# Editing a nanobody against a Bacillaceae membrane protein

The nanobody in this tutorial covers a mostly helical surface on a membrane protein from Bacillaceae. One stretch of that surface offers aliphatic side chains and a lysine, while another mixes acidic residues with asparagines and tyrosines. Every structure and binding outcome here is computed, and none has been measured.

The target, possibly a single domain of the protein: MNYHEIKQTLEEKKHHLVDKLKDPNLLSEQKIEIQNAIDNYEYIIELTEMNHYKRGTLIEGASDNE

The starting nanobody: EVQLLESGGGEVQPGGSLRLSCAASGFTLDLFPMSWYRQAPGKQREWVSTIFVEPIAKYAESVKGRFTISRDNAKNTLYLQMSSLRAEDTAVYYCAKVGNVIRIGGKRFPPAKYWGQGTLVTVKP

The two are predicted to dock like this:
Amino acid sequence: MNYHEIKQTLEEKKHHLVDKLKDPNLLSEQKIEIQNAIDNYEYIIELTEMNHYKRGTLIEGASDNE
Amino acid sequence: EVQLLESGGGEVQPGGSLRLSCAASGFTLDLFPMSWYRQAPGKQREWVSTIFVEPIAKYAESVKGRFTISRDNAKNTLYLQMSSLRAEDTAVYYCAKVGNVIRIGGKRFPPAKYWGQGTLVTVKP
């Protein structure tokens, strides 16, 4: 899979988890677990972007944001 | 409470195959990336593979093309299918779950890991 396909798949998983948080019947423990999973996917997406752009020549100095 | 229980290890001839299992409890396995690590006698624990979301998985160079990570979310179980086994694959294999992401100043940091007890794989000489 290329970068765009990987990022899209990760974003879709994250959005699915966000939608799961909208369930009014969730227990507090379930909400915490789903939020932790969202946080982990946000981190993975950030790493994926950093890894992709560090290998490219498109943006000089972009890595200093992290 | 997060618990991970590895099984499926054993003795195998070179070129053989094994499937390791990791039964998870205390969390929903589908929600999180899951990893396998291994530790050979006298060596440090090394990363083997991570599954993020199907079909996105990554492998250490030493196992690419020979090992396949997968999971069965209905059984809350992680797998490692090992084939073309070599003597250097002899190790105790551990599954691992990432903990909560830590945020400091809006920046995220790598979470700690939860480990299983391990399962021994021995590839005979």

Numbering runs sequentially along each chain and follows no antibody scheme. In the binder's CDR1, T28, L31 and F32 gather around target E33, and D30 pairs with target K13. CDR2 covers the target's N-terminal stretch along with its Y41 and I44, while CDR3 follows the target helix from N36 to E46. Each variant is made from the parent sequence, meaning the best design so far, and is compared with it. All edits are in the binder.

## R108L

What happens when R108L puts leucine in place of a CDR3 arginine? The variant scores about level with the parent sequence, which stays as it is. Binder R108 forms salt bridges with target E42 and E46 and rests against target Y43. Leucine gives up the bridges but lies against both E42 and Y43, so nonpolar contact may offset the lost charge pairing.

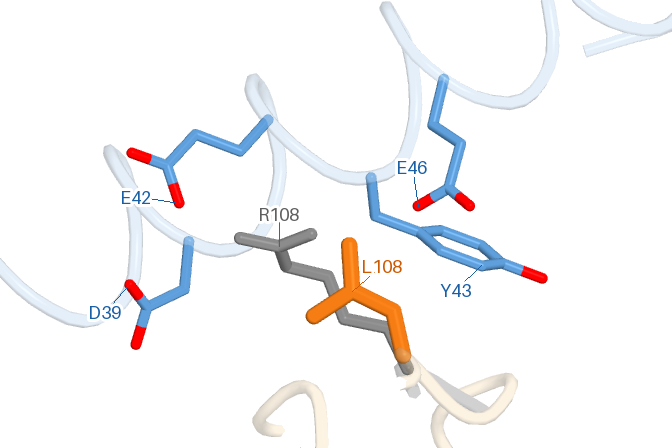
R108L beside target D39, E42, Y43 and E46, with the old side chain gray, the new one orange and target residues blue. Dashes in these pictures mark polar contacts in a single prediction; the text follows the consensus of the predictions, so the two can differ.

## F32Y/V98E

How does F32Y/V98E fare, adding a hydroxyl in CDR1 and a negative charge in CDR3? It scores below the parent sequence and is dropped. Binder F32 sits against target E33, N36 and A37, while V98 grazes target N40. The variant has no reliable placement, so its contacts are unknown and neither edit can be blamed alone.

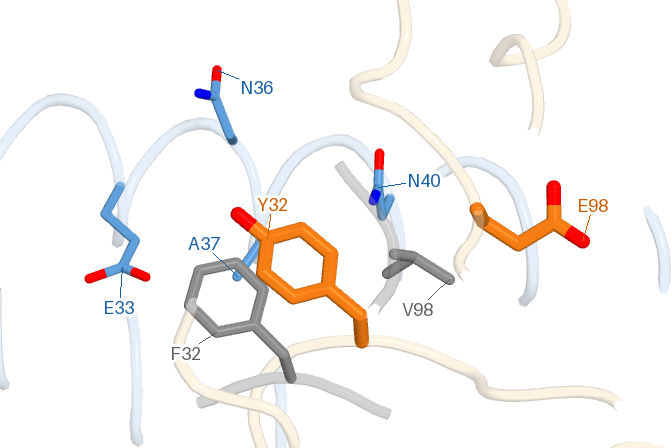
F32Y/V98E with target E33, N36, A37 and N40.

## E54T

What does removing a CDR2 charge through E54T do? It is predicted to impair binding greatly, so E54 stays. This glutamate only brushes target T9, yet with threonine the nanobody cannot be positioned with any certainty. So faint a contact does not explain the loss.

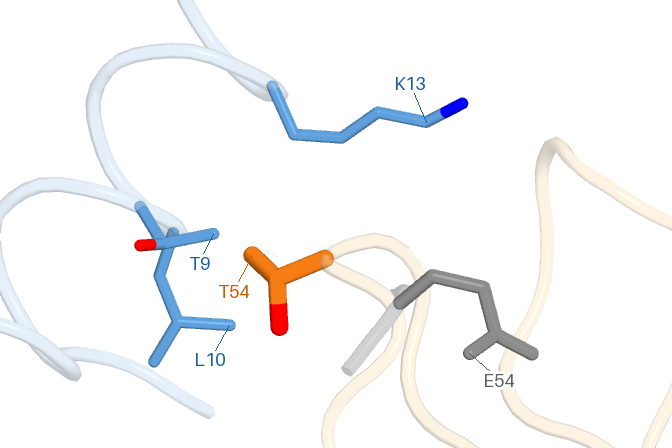
E54T, laid onto the earlier design's pose, near target T9, L10 and K13.

## P33T/F52Y

And if P33T/F52Y brings hydroxyls to both CDR1 and CDR2? This variant scores above the parent sequence and takes its place. Binder T33 has less contact with target I44 than proline does. Binder Y52 keeps the phenylalanine's contact with I44 and its backbone hydrogen bond to target Y41, and adds a hydrogen bond to target D64. The backbone of binder V101 also gains a bond to target N40. The new polar contacts plausibly help, but the credit belongs to the pair of edits.

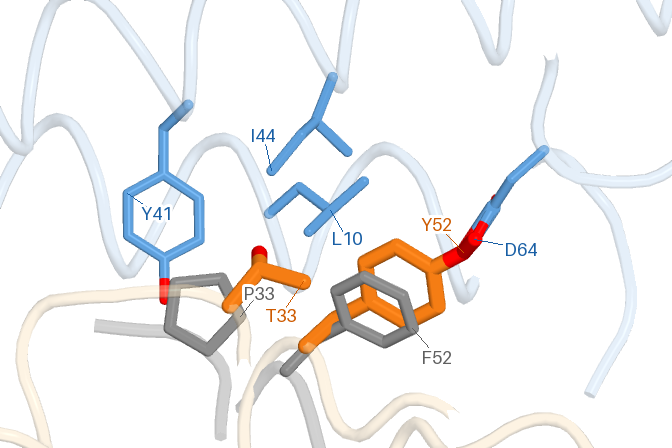
P33T/F52Y among target L10, Y41, I44 and D64.

## K58R

Does K58R, exchanging one positive CDR2 side chain for another, make a difference? It is predicted to impair binding, and lysine is retained. Binder K58 lightly meets target D64, whereas arginine bonds to the backbone of target I59, and binder N100 gains a bond to target N40. However, binder T28 loses its hydrogen bonds to target E33, and binder D30 its salt bridge to target K13. Those CDR1 losses seem to outweigh the gains.

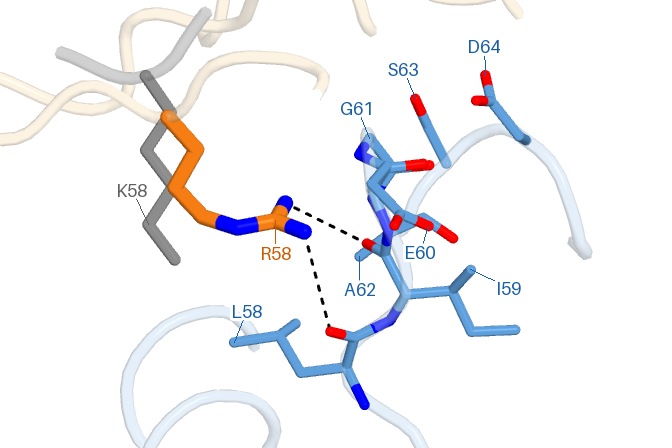
K58R alongside the target stretch from L58 to D64.

## P110N

What follows when P110N turns a CDR3 proline into asparagine? The variant scores below the parent sequence and is set aside. Asparagine makes fuller contact with target Y43, but binder G99 and V101 lose their backbone bonds to target N40, and binder N100 no longer leans on target N36. Proline's rigid ring may help hold the loop in shape.

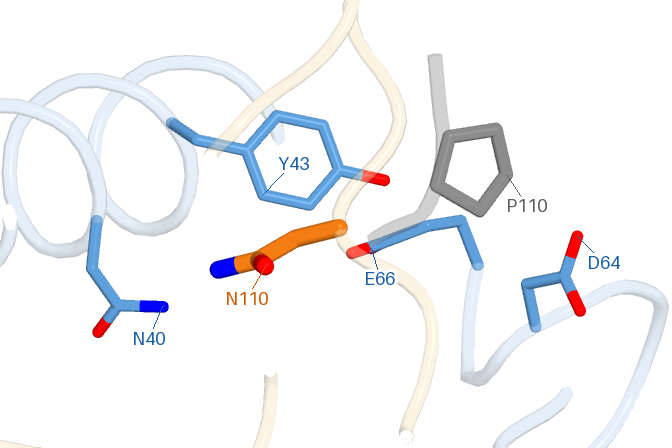
P110N with target N40, Y43, D64 and E66.

## F109V

How does CDR3 respond when F109V trades a ring for a small branched side chain? Predicted binding is essentially unchanged, and the parent sequence stands. Either residue only skims target Y43, which suggests the ring contributes little. Elsewhere, binder R108 settles against target E42, while binder R103 loses a salt bridge to it.

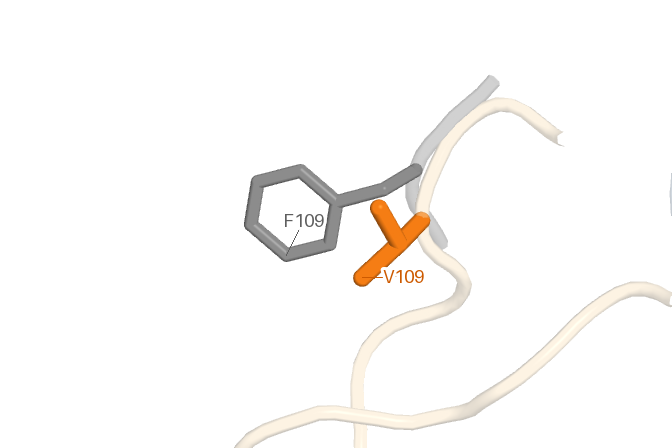
F109V, with no target residue close enough to be drawn.

## F32M

What comes of F32M, which places a flexible methionine in CDR1? It scores far below the parent sequence and is discarded. Binder F32 spans target E33, N36 and A37, and the methionine variant yields no dependable arrangement. Since both residues are hydrophobic, the flat, rigid shape of phenylalanine probably matters.

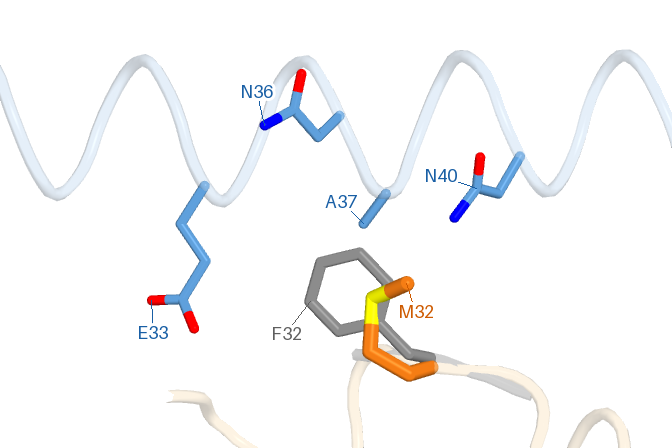
F32M facing target E33, N36, A37 and N40.

## F27V

Where does F27V, shrinking another CDR1 phenylalanine, leave the design? It falls far below the parent sequence, so F27 remains. The ring makes only glancing contact with target E33, yet the variant's position becomes uncertain. The contacts do not account for this, though a phenylalanine here often supports CDR1 from within an antibody domain.

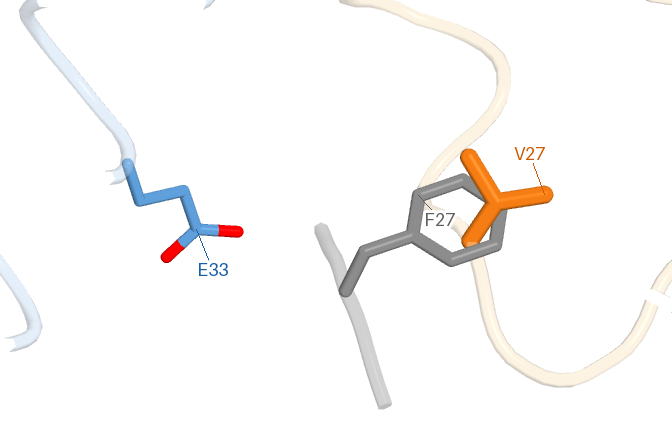
F27V near target E33.

## L31I/V53I

What about L31I/V53I, which installs isoleucine in CDR1 and CDR2? The pair is predicted to impair binding severely and is not kept. Binder L31 lies against target E33, and V53 against target K13 and Y41, but the variant gives no trustworthy contacts to compare. Altered branching at 31, extra bulk at 53, or both could spoil the fit.

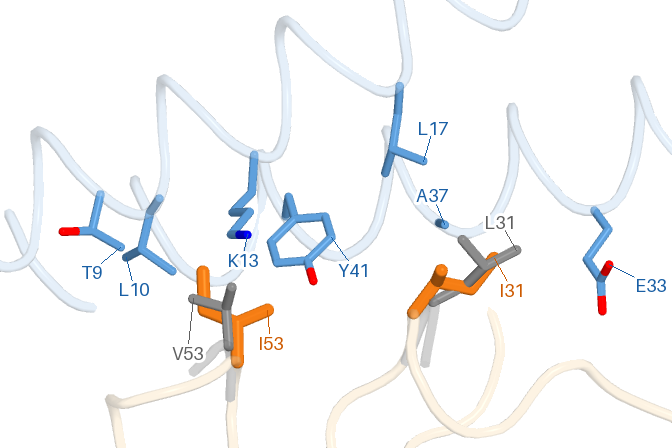
L31I/V53I with target residues including K13, L17, E33 and Y41.

## F27A

How does F27A, leaving just a methyl group at this CDR1 position, compare? It scores far below the parent sequence and is rejected. In place of the ring's slight contact with target E33, there is no well-defined complex to inspect. Valine and alanine together suggest that the binder needs bulk here, perhaps for its own structure.

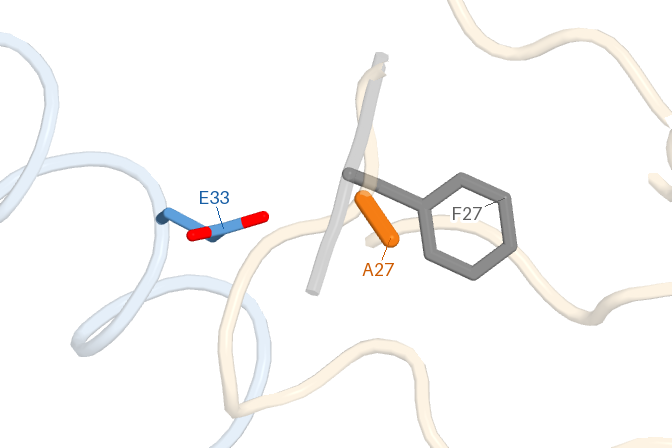
F27A, overlaid on the earlier design's pose, near target E33.

## I56E

What is the effect of I56E, which introduces a charge into CDR2? The edit is predicted to impair binding sharply, and isoleucine stays. Binder I56 nestles among target M1, I6, T9 and L10, whereas the glutamate variant finds no convincing position. Burying a carboxylate in this largely nonpolar patch would likely strip away its water without supplying a suitable partner.

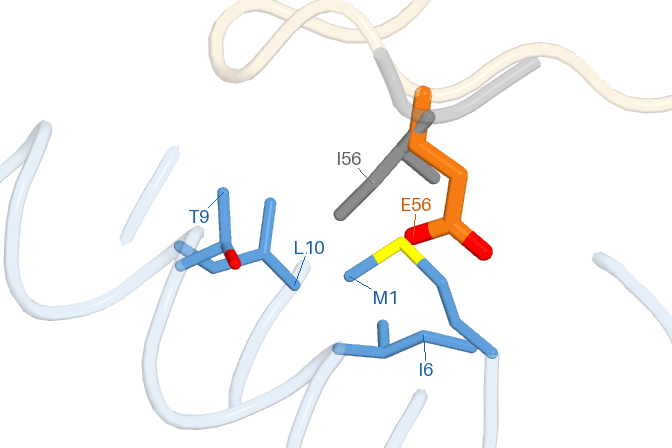
I56E, laid onto the earlier design's pose, with target M1, I6, T9 and L10.

## P55L/N100I

What if P55L/N100I places branched hydrophobic residues in CDR2 and CDR3? The variant scores far below the parent sequence, and neither edit is adopted. Binder P55 touches target M1, and binder N100 rests on target N36. With no reliable model of the new complex, the loss of proline's rigidity cannot be separated from the loss of the polar amide.

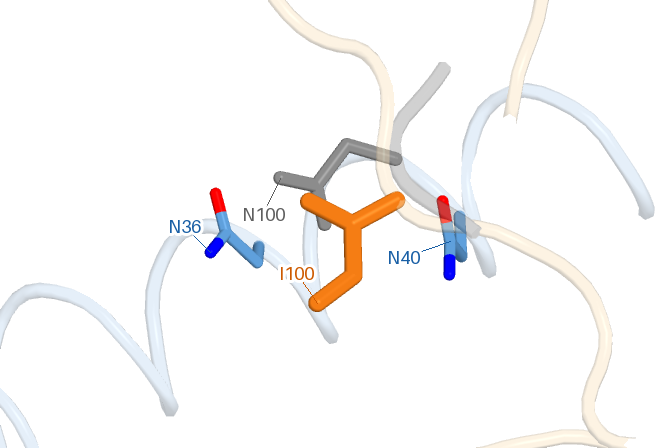
N100I, overlaid on the earlier design's pose, beside target N36 and N40.

## V53T

What does V53T do by swapping a methyl for a hydroxyl in CDR2? It is predicted to improve binding greatly, and the variant becomes the parent sequence. Threonine has nearly the shape of valine and preserves the contacts with target K13 and Y41, while adding a hydrogen bond to Y41. The binder does lose the D30 salt bridge to target K13, the Y52 backbone bond to target Y41 and the R103 salt bridge to target E42. A well-placed hydroxyl that adds no bulk appears to be worth that price.

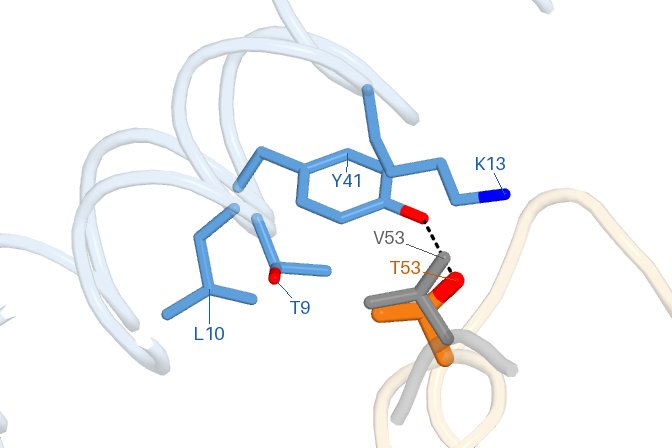
V53T among target T9, L10, K13 and Y41.

## P110L

How does P110L, giving CDR3 a larger nonpolar side chain, turn out? It scores below the parent sequence, so proline is kept. Where proline just reaches target Y43, leucine presses against target N40, Y43 and I44, and the nanobody shifts. Binder D30 regains its links to target K13, and binder Y52 its backbone bond to target Y41. But binder T53 loses its bond to Y41, and binder P111 leaves target Y43. The extra local contact seems to cost a more favorable overall seating.

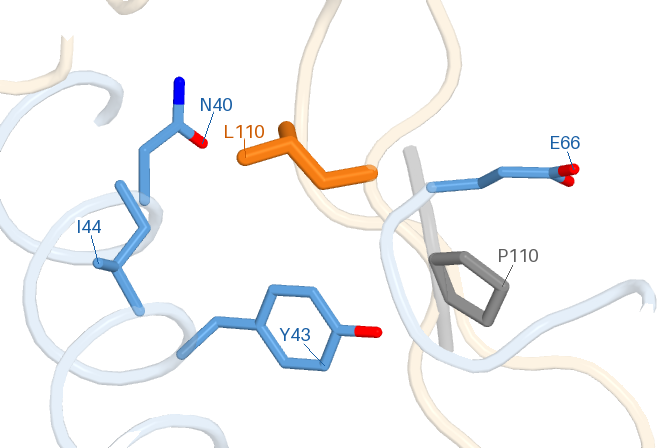
P110L with target N40, Y43, I44 and E66.

## K58R with T53 present

What does K58R do now that CDR2 carries T53? It scores about the same as the parent sequence and is not carried forward. Neither lysine nor arginine holds a consistent contact with the target here. The same edit scores lower in the V53 background, so its effect appears to depend on the surrounding interface.

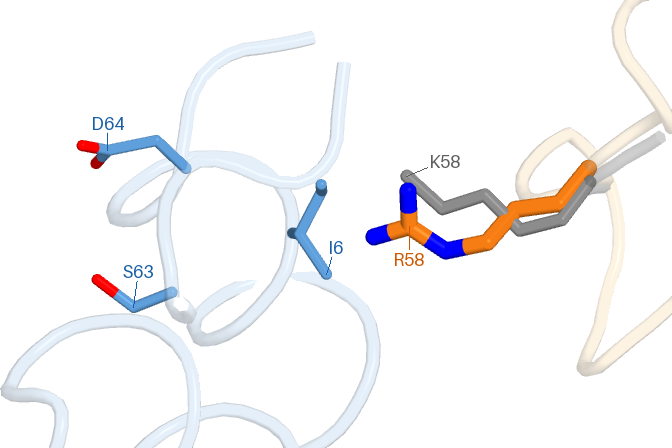
K58R near target I6, S63 and D64.

## R108N/P110S

What results when R108N/P110S puts small polar residues into CDR3? Together they are predicted to impair binding heavily, leaving the parent sequence in place. Binder R108 engages target E42, Y43 and E46, and P110 grazes that tyrosine, but the variant cannot be placed reliably. Since leucine is tolerated at 108, lost charge alone is an unlikely explanation. Reduced nonpolar contact, a looser loop, or both may be responsible.

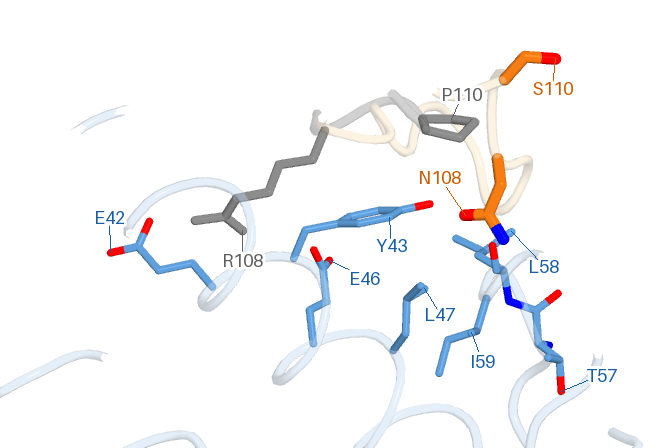
R108N/P110S, laid onto the earlier design's pose, with target residues including E42, Y43 and E46.

## T53I

How does the design take T53I, which replaces the CDR2 threonine's hydroxyl with an ethyl group? The variant scores far below the parent sequence, and threonine stays. Binder T53 fits against target K13 and Y41 and hydrogen-bonds to the latter, while isoleucine leaves the binding mode unresolved. Valine also lacks the hydroxyl yet supports a defined complex, so size is a likely part of the problem. I53 could therefore explain the L31I/V53I result, although the effect of L31I alone remains unknown.

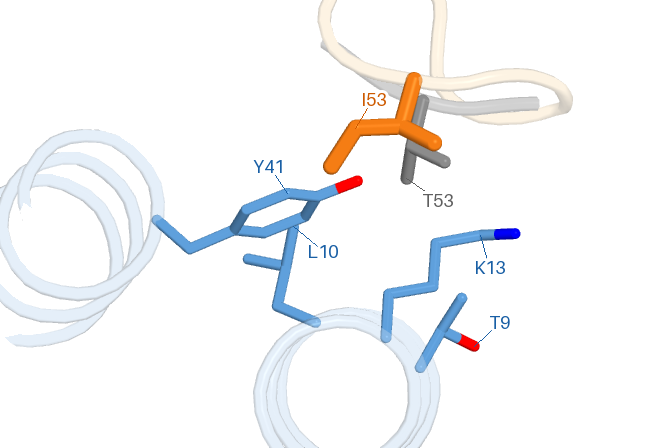
T53I among target T9, L10, K13 and Y41.

## The resulting design and what the predictions favor

The best design overall carries P33T/F52Y/V53T. It scores far above the starting nanobody, and its interface is predicted with moderate confidence.

Its sequence: EVQLLESGGGEVQPGGSLRLSCAASGFTLDLFTMSWYRQAPGKQREWVSTIYTEPIAKYAESVKGRFTISRDNAKNTLYLQMSSLRAEDTAVYYCAKVGNVIRIGGKRFPPAKYWGQGTLVTVKP

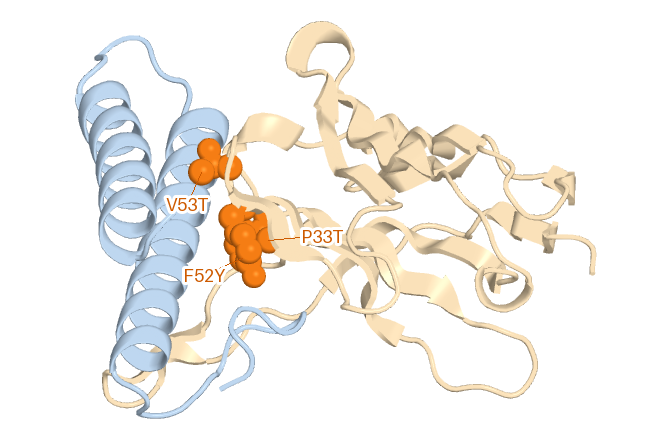
The whole final complex, with the target pale blue, the binder pale orange and the side chains changed by P33T/F52Y/V53T as orange spheres.

The predictions favor a binder that engages this surface with every CDR. In CDR1, T28 hydrogen-bonds to target E33, L31 lies against it, and F32 lays its ring across target E33, N36 and A37. In CDR2, position 53 is best served by a small residue able to hydrogen-bond to target Y41, and position 56 by a hydrophobic one facing target I6, T9 and L10. Binder P55 covers target M1, and Y52, favored together with T33, covers target I44.

In CDR3, the backbones of G99 and V101 bond to target N40, and N100 offers a polar partner to target N36. Binder V101, R108 and P111 surround target Y43. Position 108 accepts either arginine's salt bridges or leucine's nonpolar contact, and position 109 tolerates valine.

The predictions disfavor extra bulk at binder position 53, a negative charge at 56 and methionine at 32, and they show no benefit from arginine at 58. They also favor keeping binder F27, E54 and P110, whose replacements score lower even though these residues have little direct contact with the target.